# Reading a nanobody's footprint on a DUF6318 family protein

The surface covered here is a mixed one: a helix rich in polar side chains, a greasy pocket lined with aromatic residues, and the exposed face of a few strands. It belongs to a DUF6318 family protein from Actinomyces bovis, and the binder is a nanobody of 118 residues. The structures are models, and every verdict on binding comes from a computed score of the interface, not from a measurement.

The target's sequence: MDDNTPQGAAKSAQYFLKLYTYAFATGDTSQLAAMSDDECVFCNSVIGNVKQVHDPGGWADHWDFEIESTRYGKPENGEDYLIIEFTLTNPGTLLYQADGTSKQTDAEANQTLRISLAYASGRWTVRGGGNVK

The starting nanobody: QVQLVETGGGLVQPGGSLKLSCAASGSISSFYAVGWYRQAPGKQRELVATMRSSGTTYSEDSVKGRFTISRDNAKNTVYLQMNSLKPEDTAVYYCNALSLRFGFESYWGQGTQVTVSS

Folding the sequences together gives this model.
């Protein structure tokens, strides 16, 4: 994943997805943050969303996104980062709350997620992202 | 898809008060949580306060006792009452709605500037 190639970027984006679900399960956002640009709005929103779940005493069961396909692209504005676009199946998870209740999140097919990455200092850093309709 | 619009920001002296509003284009009671974040220049966006659909609230330690999150479901509006404002509270304040869908997708407003200065 540290190769300066589209394949390296794609593997880095896959690892980001693992850190994403890990953060919601554990509350530990440190590895996701270490892979993220400080100005990444998407990355910072994920960290904040994990805190919204965990700080009051909740957590999610471990789950994984299922990657159905991966596409590579460049930004329309000619900037020097790569866009990785995943088509995902999200099987859902159980969300536990501090009051002892749980809630099943819905399974979602055909979720499209874009992740933008820049290569610097021998690694890929996430610059942005978001779900696409 | 929900649109969120913040209002109520401005310039205020230390010790002053402001009340922020966040108007939603859809039902806010359908989200897992609604909340307020802030981002100062050169800093990361940070959670300030959150309220679950159940009414349970949480606030960051730096604002506890000074900021109160509330909501009006009939108006689809979330509020942040900010009292005893300090220069360190200067930031762009963002409304957020957190969904359980698509791996905990969230929606953001465009932000409203709060400046605490003499």
């Amino acid at each position: 994943m540290d190769d300066n190639t589209p394949q390296g970027a794609a593997k880095s984006a896959q690892y980001f997805l693992k850190l994403y679900t890990y953060a919601f399960a554990t509350g530990d956002t440190s590895q996701l943050a270490a892979m993220s640009d400080d100005e990444c709005v998407f990355c910072n929103s994920v960290i904040g969303n994990v805190k919204q779940v965990h700080d009051p005493g909740g957590w999610a069961d471990h789950w994984d996104f299922e990657i159905e396909s991966t596409r590579y692209g460049k930004p329309e504005n000619g900037e020097d980062y790569l866009i990785i676009e995943f088509t995902l199946t999200n099987p859902g998870t159980l969300l536990y709350q501090a009051d002892g209740t749980s809630k099943q999140t819905d399974a979602e097919a055909n979720q499209t997620l874009r992740i933008s990455l820049a290569y610097a200092s021998g690694r890929w850093t996430v610059r942005g992202g978001g779900n696409v309709k | 898809q929900v649109q969120l619009v913040e209002t109520g920001g401005g310039l205020v002296q230390p010790g002053g008060s402001l009340k922020l509003s966040c108007a939603a284009s859809g039902s806010i009671s359908s989200f897992y949580a609604v909340g307020w974040y802030r981002q100062a220049p050169g800093k990361q966006r940070e959670l300030v306060a959150t309220m679950r659909s159940s009414g349970t609230t949480y606030s960051e330690d730096s604002v506890k006792g000074r900021f109160t999150i509330s909501r009006d479901n009939a108006k689809n509006t979330v509020y942040l009452q900010m009292n005893s404002l300090k220069p360190e509270d200067t930031a762009v304040y963002y409304c957020n709605a957190l969904s359980l869908r698509f791996g905990f997708e969230s929606y953001w407003g465009q932000g409203t500037q709060v400046t605490v200065s003499s």

Numbering simply runs along each chain, so the nanobody's positions don't follow an antibody scheme. In the starting model, the binder's T50 and L98 sit against the target's helix at Q52, with L98 also touching N49. The CDR3 residue F104 fills the pocket formed by F24, W63 and L95, among others. Nearby, F102 lies on E108 and Q111, while R101 forms a salt bridge with E108. Y32, from CDR1, rests on L95. This design is the first incumbent, and each mutant below is compared with whichever design holds that place at the time.

## The middle of CDR3

The first mutant carries L98M and R101S. L98 touches the target's N49 and Q52, and R101 pairs its positive charge with E108. Incorporating both replacements is predicted to reduce affinity sharply, so the incumbent stays. The model finds no dependable placement for either new side chain. Losing the charge opposite E108 may contribute, though the two replacements can't be separated here.

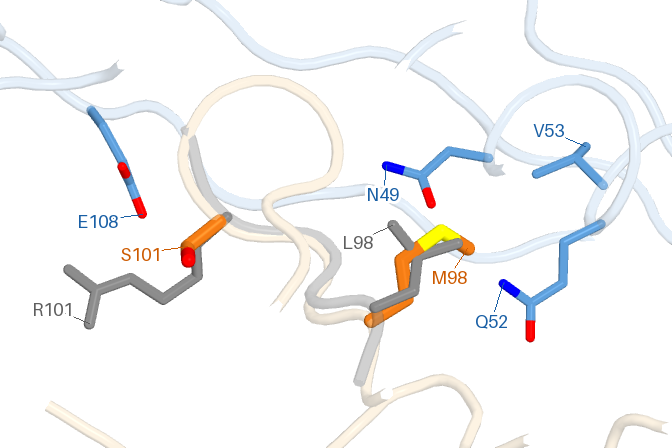
L98M and R101S near the target's N49, Q52, V53 and E108, with old side chains in gray, new ones in orange and target residues in blue. Only one of the repeated predictions is pictured each time, with dashes for its possible hydrogen bonds; a bond that most other predictions lack is treated as absent in the text.

Next come A33G, V34I, T50S and L100I together. A33 and V34 make only marginal contact with the target's Q52, T50 packs on and hydrogen-bonds to that same residue, and L100 lies on K103 and T105. This mutant is worth a look, because it is predicted to impair binding badly. The incumbent remains. None of the four new residues is placed reliably, so the contacts offer no explanation.

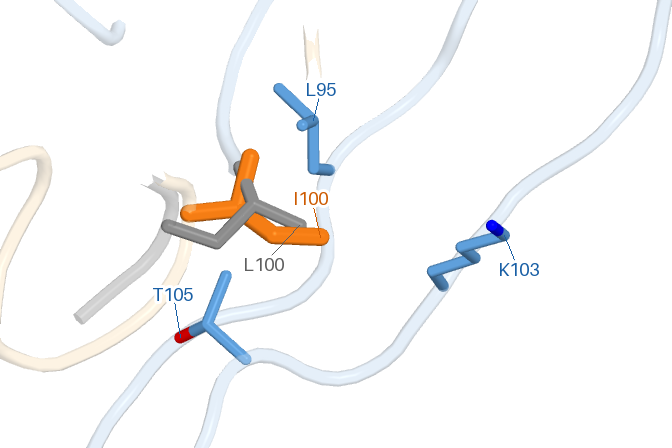
L100I beside the target's L95, K103 and T105.

## Y32 and the strand beneath it

Y32F is a single replacement that removes one hydroxyl group. The tyrosine packs on the target's L95. With Y32F, predicted binding weakens greatly, and the incumbent is kept. F32 has no trustworthy position in the model. Since the aromatic ring is retained and the hydroxyl had no listed partner, the contacts don't account for so large a drop.

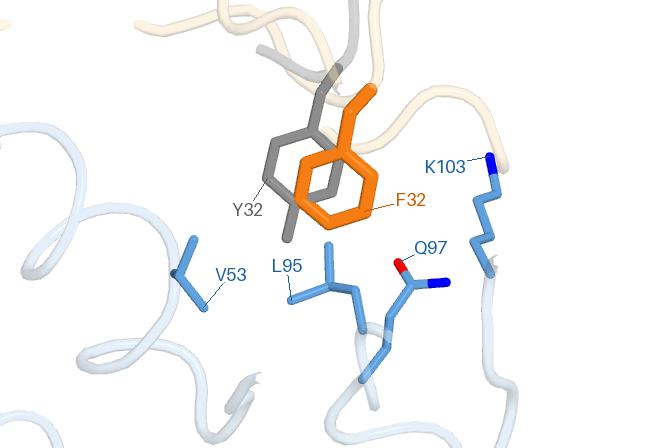
Y32F near the target's V53, L95, Q97 and K103.

The following mutant combines Y32F with L98M, touching L95 from one side and N49 and Q52 from the other. With this pair, the binder appears, in the model, to bind the target less tightly, and the incumbent holds. Yet both new residues keep their predecessors' contacts. The changes lie elsewhere in CDR3: F102 loses its backbone hydrogen bond to Q111, F104 its contact with T93, and E105 its contact with N131. The first of these may matter, but neither replacement can be singled out.

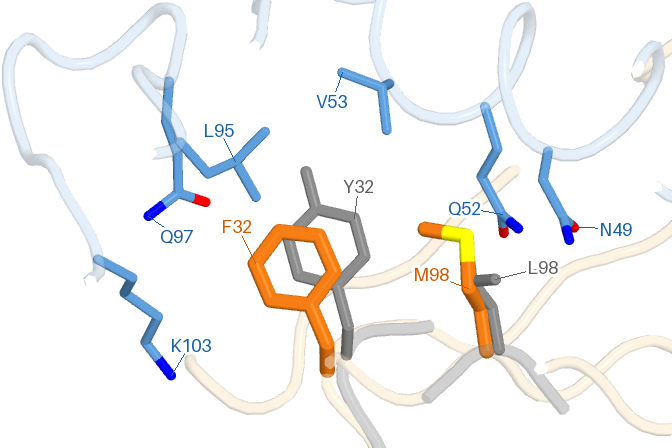
L98M and Y32F among the target's N49, Q52, V53, L95, Q97 and K103.

## The aromatic stretch of CDR3

Here L98M is joined by F102W. L98 has its usual neighbors, N49 and Q52, while F102 packs on E108 and Q111 and hydrogen-bonds to Q111 through its backbone. One would expect this variant, compared with the incumbent, to bind the target more weakly, so it isn't carried forward. Oddly, W102 reaches more of the target, adding L88, L113 and N131 and keeping a hydrogen bond to Q111. M98 still touches N49 and Q52. F104 loses T93 and E105 loses N131, but these contacts don't clearly explain the result.

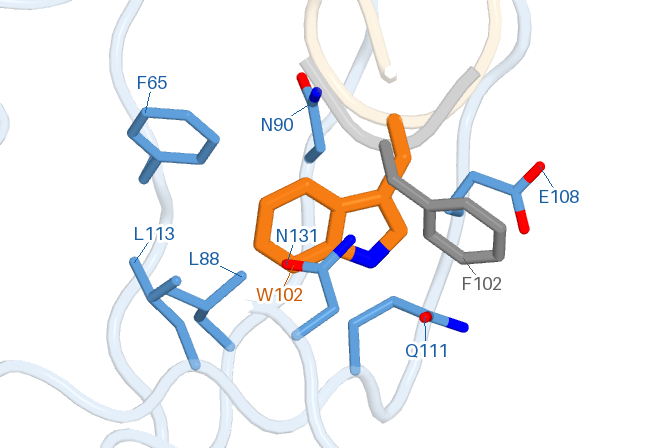
F102W near the target's F65, L88, N90, E108, Q111, L113 and N131.

A broader mutant holds V34I, Y58F, F102S and F104Y. V34 is marginal, Y58 packs on D55 and P56, F102 covers E108 and Q111, and F104 fills the pocket around F24, A60, W63, T93, L95 and T105. It is this variant whose binding is assessed here, and that binding is predicted to be far weaker than the incumbent's, which therefore stays. No new side chain has a settled position. Adding a polar hydroxyl to a largely greasy pocket, as F104Y does, may be part of the problem.

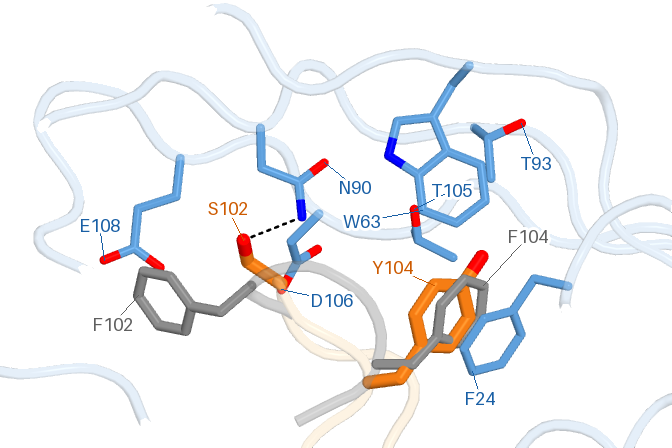
F104Y and F102S near the target's F24, W63, N90, T93, T105, D106 and E108.

The next mutant again has F104Y, now with Y58L, F102L and G103R. G103 contributes a backbone hydrogen bond to the target's Y20, while the other three start from the contacts just described. Incorporating these four replacements is predicted to reduce affinity severely, and the incumbent is unchanged. The model leaves all four poorly defined. A large, charged arginine in place of glycine may be hard to accommodate, but the mixture hides each contribution.

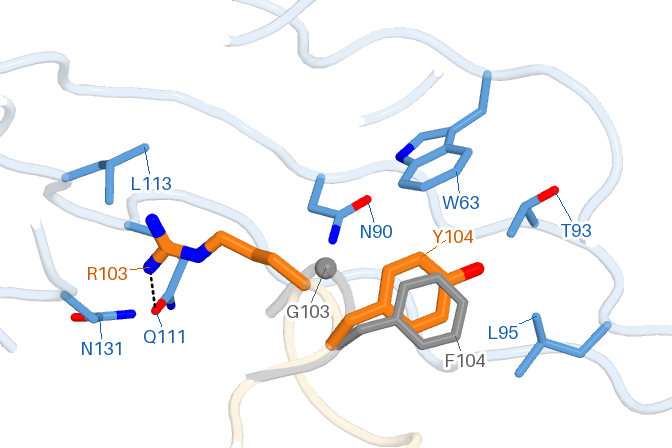
F104Y and G103R near the target's W63, N90, T93, L95, Q111, L113 and N131.

Y58E, L100M, R101M and F102H arrive together next. They replace a tyrosine beside D55 and P56, a leucine on K103 and T105, the arginine paired with E108, and the phenylalanine on E108 and Q111. This mutant is worth a look, because it is predicted to impair binding strongly. The incumbent survives, and the new residues have no firm positions. Charge offers a plausible reason: E58 would bring a negative charge near D55, and M101 can't balance E108.

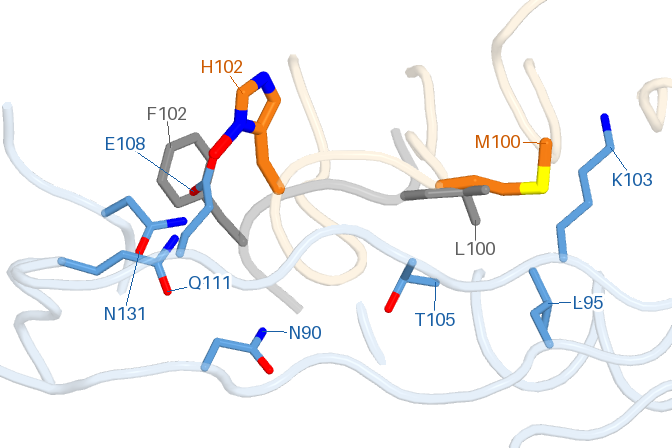
F102H and L100M near the target's N90, L95, K103, T105, E108, Q111 and N131.

Another four-part mutant has T50N, Y58N, F102K and F104W. T50 serves Q52, Y58 serves D55 and P56, F102 serves E108 and Q111, and F104 occupies the aromatic pocket. With these replacements, binding weakens greatly by prediction, leaving the incumbent in place. Again the model can't fix the new side chains. Tryptophan is larger than phenylalanine and may overfill the pocket, though this mutant doesn't test that alone.

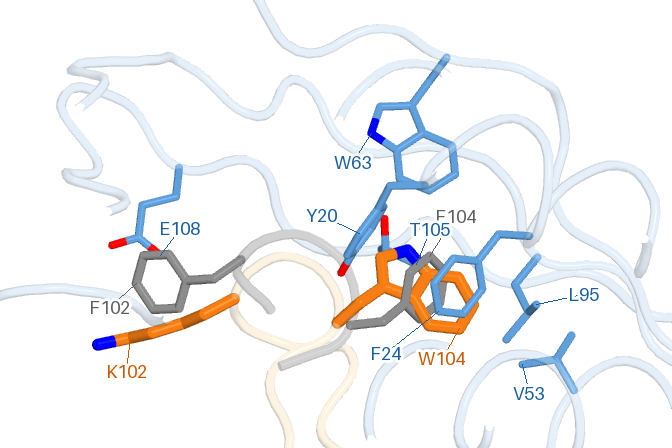
F104W and F102K near the target's Y20, F24, V53, W63, L95, T105 and E108.

## T50 on the helix

T50S stands alone. The threonine both packs on the target's Q52 and hydrogen-bonds to it. With T50S, the binder appears, in the model, to bind the target less tightly, so the threonine stays. S50 still packs on Q52 but loses the hydrogen bond, a likely reason for the decline. E105 also loses its contact with N131.

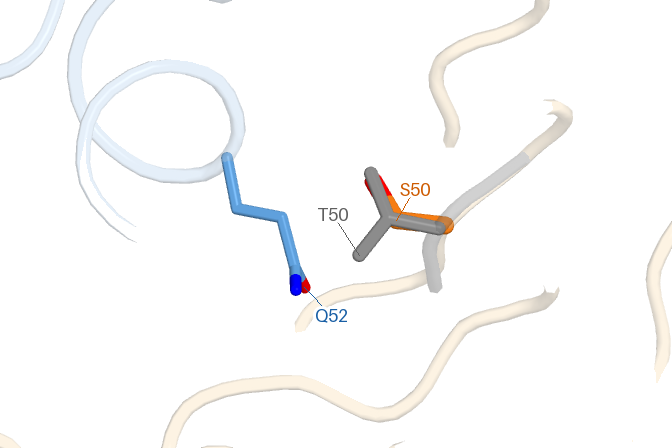
T50S beside the target's Q52.

## CDR2 and CDR3 together

This mutant spans both loops with R52Q, F102G, G103F and S106Q. R52 hydrogen-bonds to Q97, F102 packs on E108 and Q111, G103 offers its backbone to Y20, and S106 hydrogen-bonds to N49. One would expect this variant, compared with the incumbent, to bind the target more tightly, and it becomes the new incumbent.

Q52 of the binder now packs on P56 and Q97 and hydrogen-bonds to the backbone of A98. F103 keeps the backbone bond to Y20 and covers F65, L88, Q111, L113 and N131, while G102 makes a backbone bond to N90. Q106 keeps N49 and adds the backbone of S45. Y32 also gains V53 and Y96. Contacts from Y37 to G48, F104 to T93 and E105 to N131 disappear. The new greasy contact at F103 probably helps, but the four replacements share the credit.

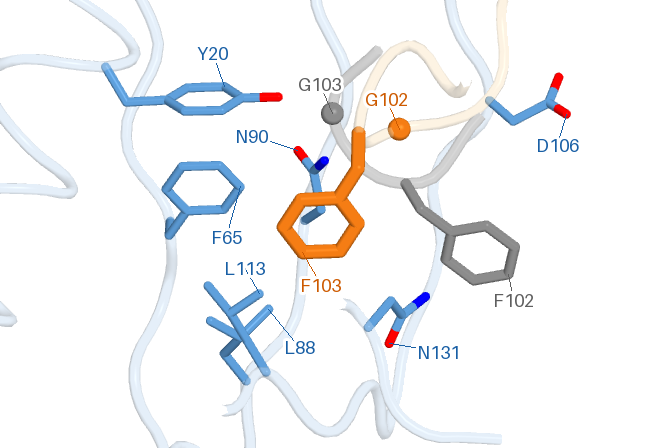
G103F and F102G near the target's Y20, F65, L88, N90, D106, L113 and N131.

On this new background come S53Q, L98N, L100G and F104L. S53 hydrogen-bonds to Q97 through both backbone and side chain, L98 packs on N49 and Q52, and L100 covers K103 and T105. F104 now touches Y20, F24, W63, L95 and T105, with a backbone bond to N49. It is this variant whose binding is assessed here, and that binding is predicted to be weaker than the incumbent's, which stays.

N98 swaps packing for hydrogen bonds to N49 and Q52, and Q53 keeps only its backbone bond. G100 has little left to offer, and L104 packs on F24 alone. Less greasy surface at 100 and 104 is a plausible cause, although all four changes are present.

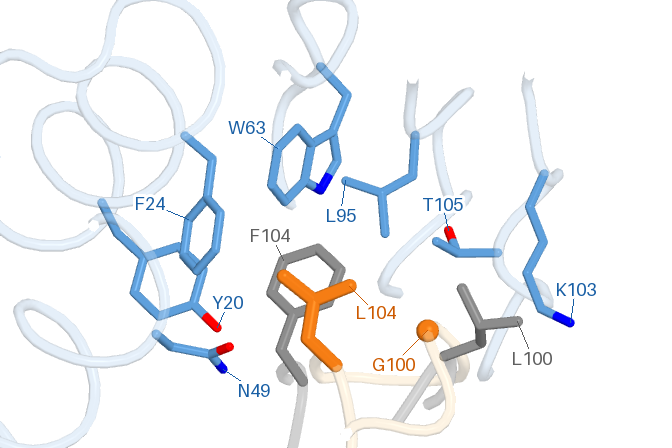
F104L and L100G near the target's Y20, F24, N49, W63, L95, K103 and T105.

Y58F and F104Y are tried as a pair. Y58 still lies on D55 and P56, and F104 on its five pocket residues. Incorporating both is predicted to reduce affinity, so neither is adopted. F58 keeps the contacts of Y58. Y104 gains a hydrogen bond to T105 but gives up Y20, L95 and its backbone bond to N49. The added hydroxyl may suit this greasy pocket poorly, though the pairing leaves some doubt.

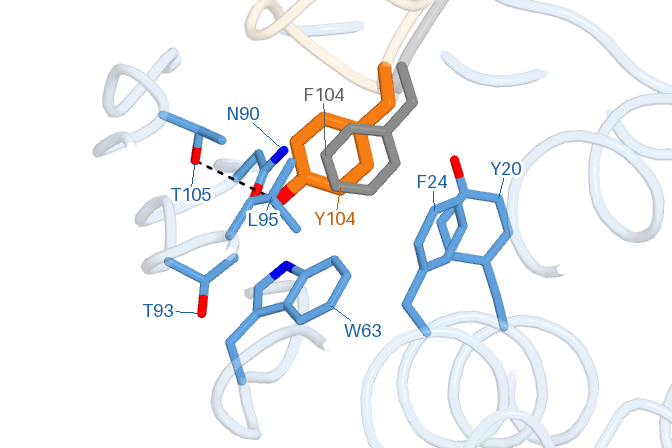
F104Y near the target's Y20, F24, W63, N90, T93, L95 and T105.

Next are Y32I and S53K. Y32 packs on V53, L95, Y96 and Q97 and hydrogen-bonds to the backbone of Y96, while S53 has its double link to Q97. This mutant is worth a look, because it is predicted to impair binding badly. The incumbent stays. I32 retains only L95, and K53 has just a faint contact with Q97 and K103. Two positive charges near each other, K53 and the target's K103, may add to the loss.

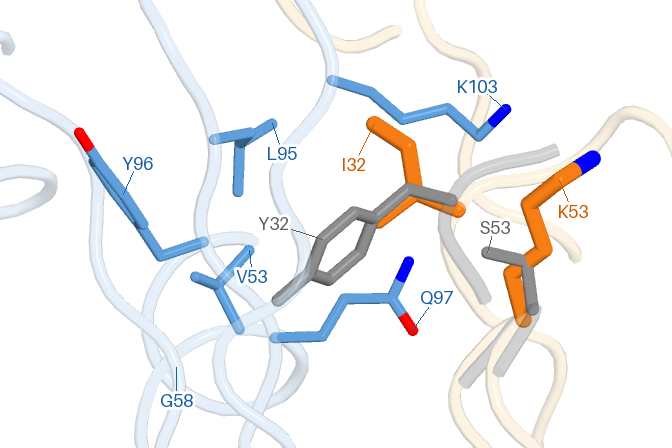
Y32I and S53K near the target's V53, G58, L95, Y96, Q97 and K103.

## Position 98 and the CDR1 side

L98M now appears by itself, replacing a leucine that packs on N49 and Q52. With L98M, predicted binding improves, and the mutant becomes the incumbent. M98 keeps N49 but trades Q52 for V53. Methionine's flexible, greasy side chain may suit V53, though so small a shift in contacts explains only part of the gain.

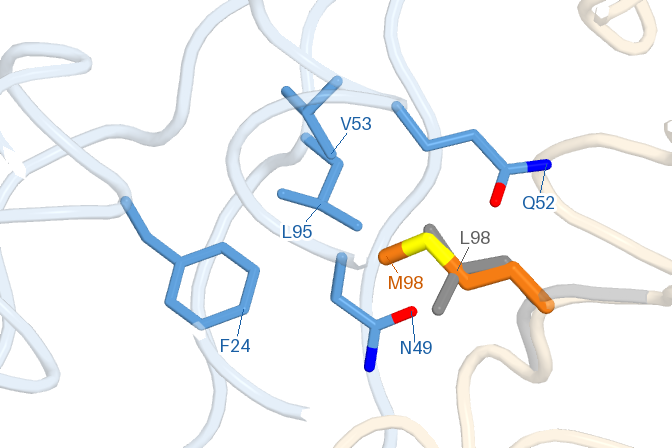
L98M near the target's F24, N49, Q52, V53 and L95.

Y32F returns, this time with G102S. Y32 packs on V53, L95 and Q97 and hydrogen-bonds to the backbone of Y96; G102 makes backbone hydrogen bonds to N90 and E108. With the pair, the binder appears, in the model, to bind the target more tightly, and it takes over as incumbent.

F32 packs on V53, L95, Y96 and Q97. S102 hydrogen-bonds to N90 and Q111, and L47 gains contact with K51 and Q52. S53 loses K103, and F103 loses its backbone bond to Y20. Serine has a polar side chain where glycine has none, which may help, but the gain belongs to the pair.

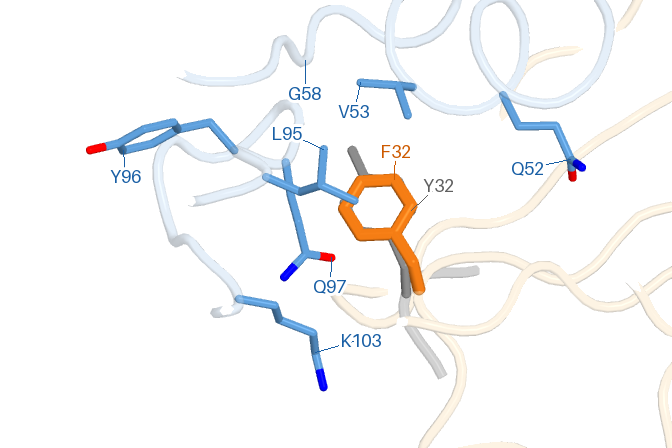
Y32F near the target's Q52, V53, G58, L95, Y96, Q97 and K103.

F103W tests the residue covering Y20, F65, L88, Q111, L113 and N131. One would expect this variant, compared with the incumbent, to bind the target about as tightly, so the phenylalanine stays. W103 keeps all six contacts and adds a hydrogen bond to Q111. Meanwhile S102 changes partners and L100 loses T105. These gains and losses may roughly cancel.

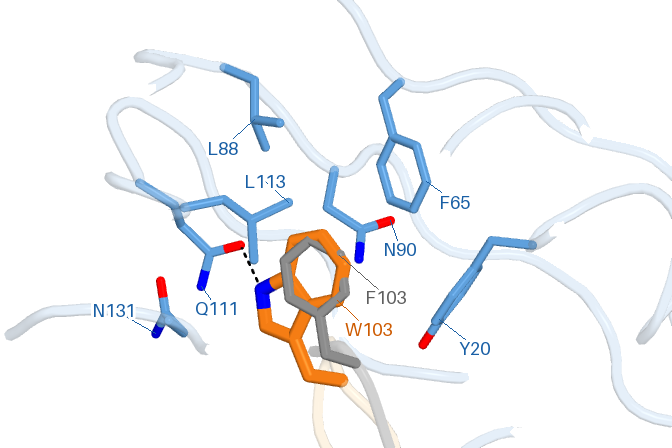
F103W near the target's Y20, F65, L88, N90, Q111, L113 and N131.

## The whole interface

The best design overall is the one with Y32F and G102S added. Relative to the start, it carries Y32F, R52Q, L98M, F102S, G103F and S106Q, and its predicted binding is far stronger.

The best design: QVQLVETGGGLVQPGGSLKLSCAASGSISSFFAVGWYRQAPGKQRELVATMQSSGTTYSEDSVKGRFTISRDNAKNTVYLQMNSLKPEDTAVYYCNAMSLRSFFEQYWGQGTQVTVSS

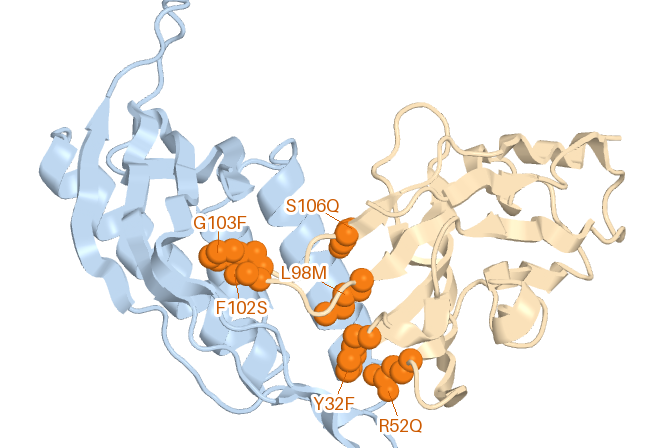
The whole final complex, with the target in pale blue, the binder in pale orange, and side chains that differ from the start as orange spheres.

## What this target wants from a binder

The predictions favor an aromatic core in CDR3. Position 104 suits phenylalanine: tyrosine, tryptophan and leucine appear only in weaker mutants, though always with other changes. Position 103 favors a large aromatic side chain over the greasy patch of F65, L88 and L113, and phenylalanine and tryptophan score about equally there. Its neighbor 102 seems best kept small once 103 is filled. Serine at 102 also appears in a failed mixture where 103 is still glycine, so the two positions are best considered together.

Against the helix, the predictions favor threonine at 50, where serine alone is weaker, and methionine at 98, which helps alone on the improved background. At 32 they favor an aromatic ring, but phenylalanine does poorly on the starting design and well only later, alongside G102S. Leucine at 100 is the safer choice, since its replacements appear only in weaker mixtures.

Around the rim, polar side chains fit: glutamine at 52 and 106, and serine at 53 facing Q97. The predictions give reason to avoid lysine at 53, near K103, and glutamate at 58, near D55, though neither is tested alone. The broader lesson is that a replacement's value depends on its background, so one poor result doesn't rule it out for good.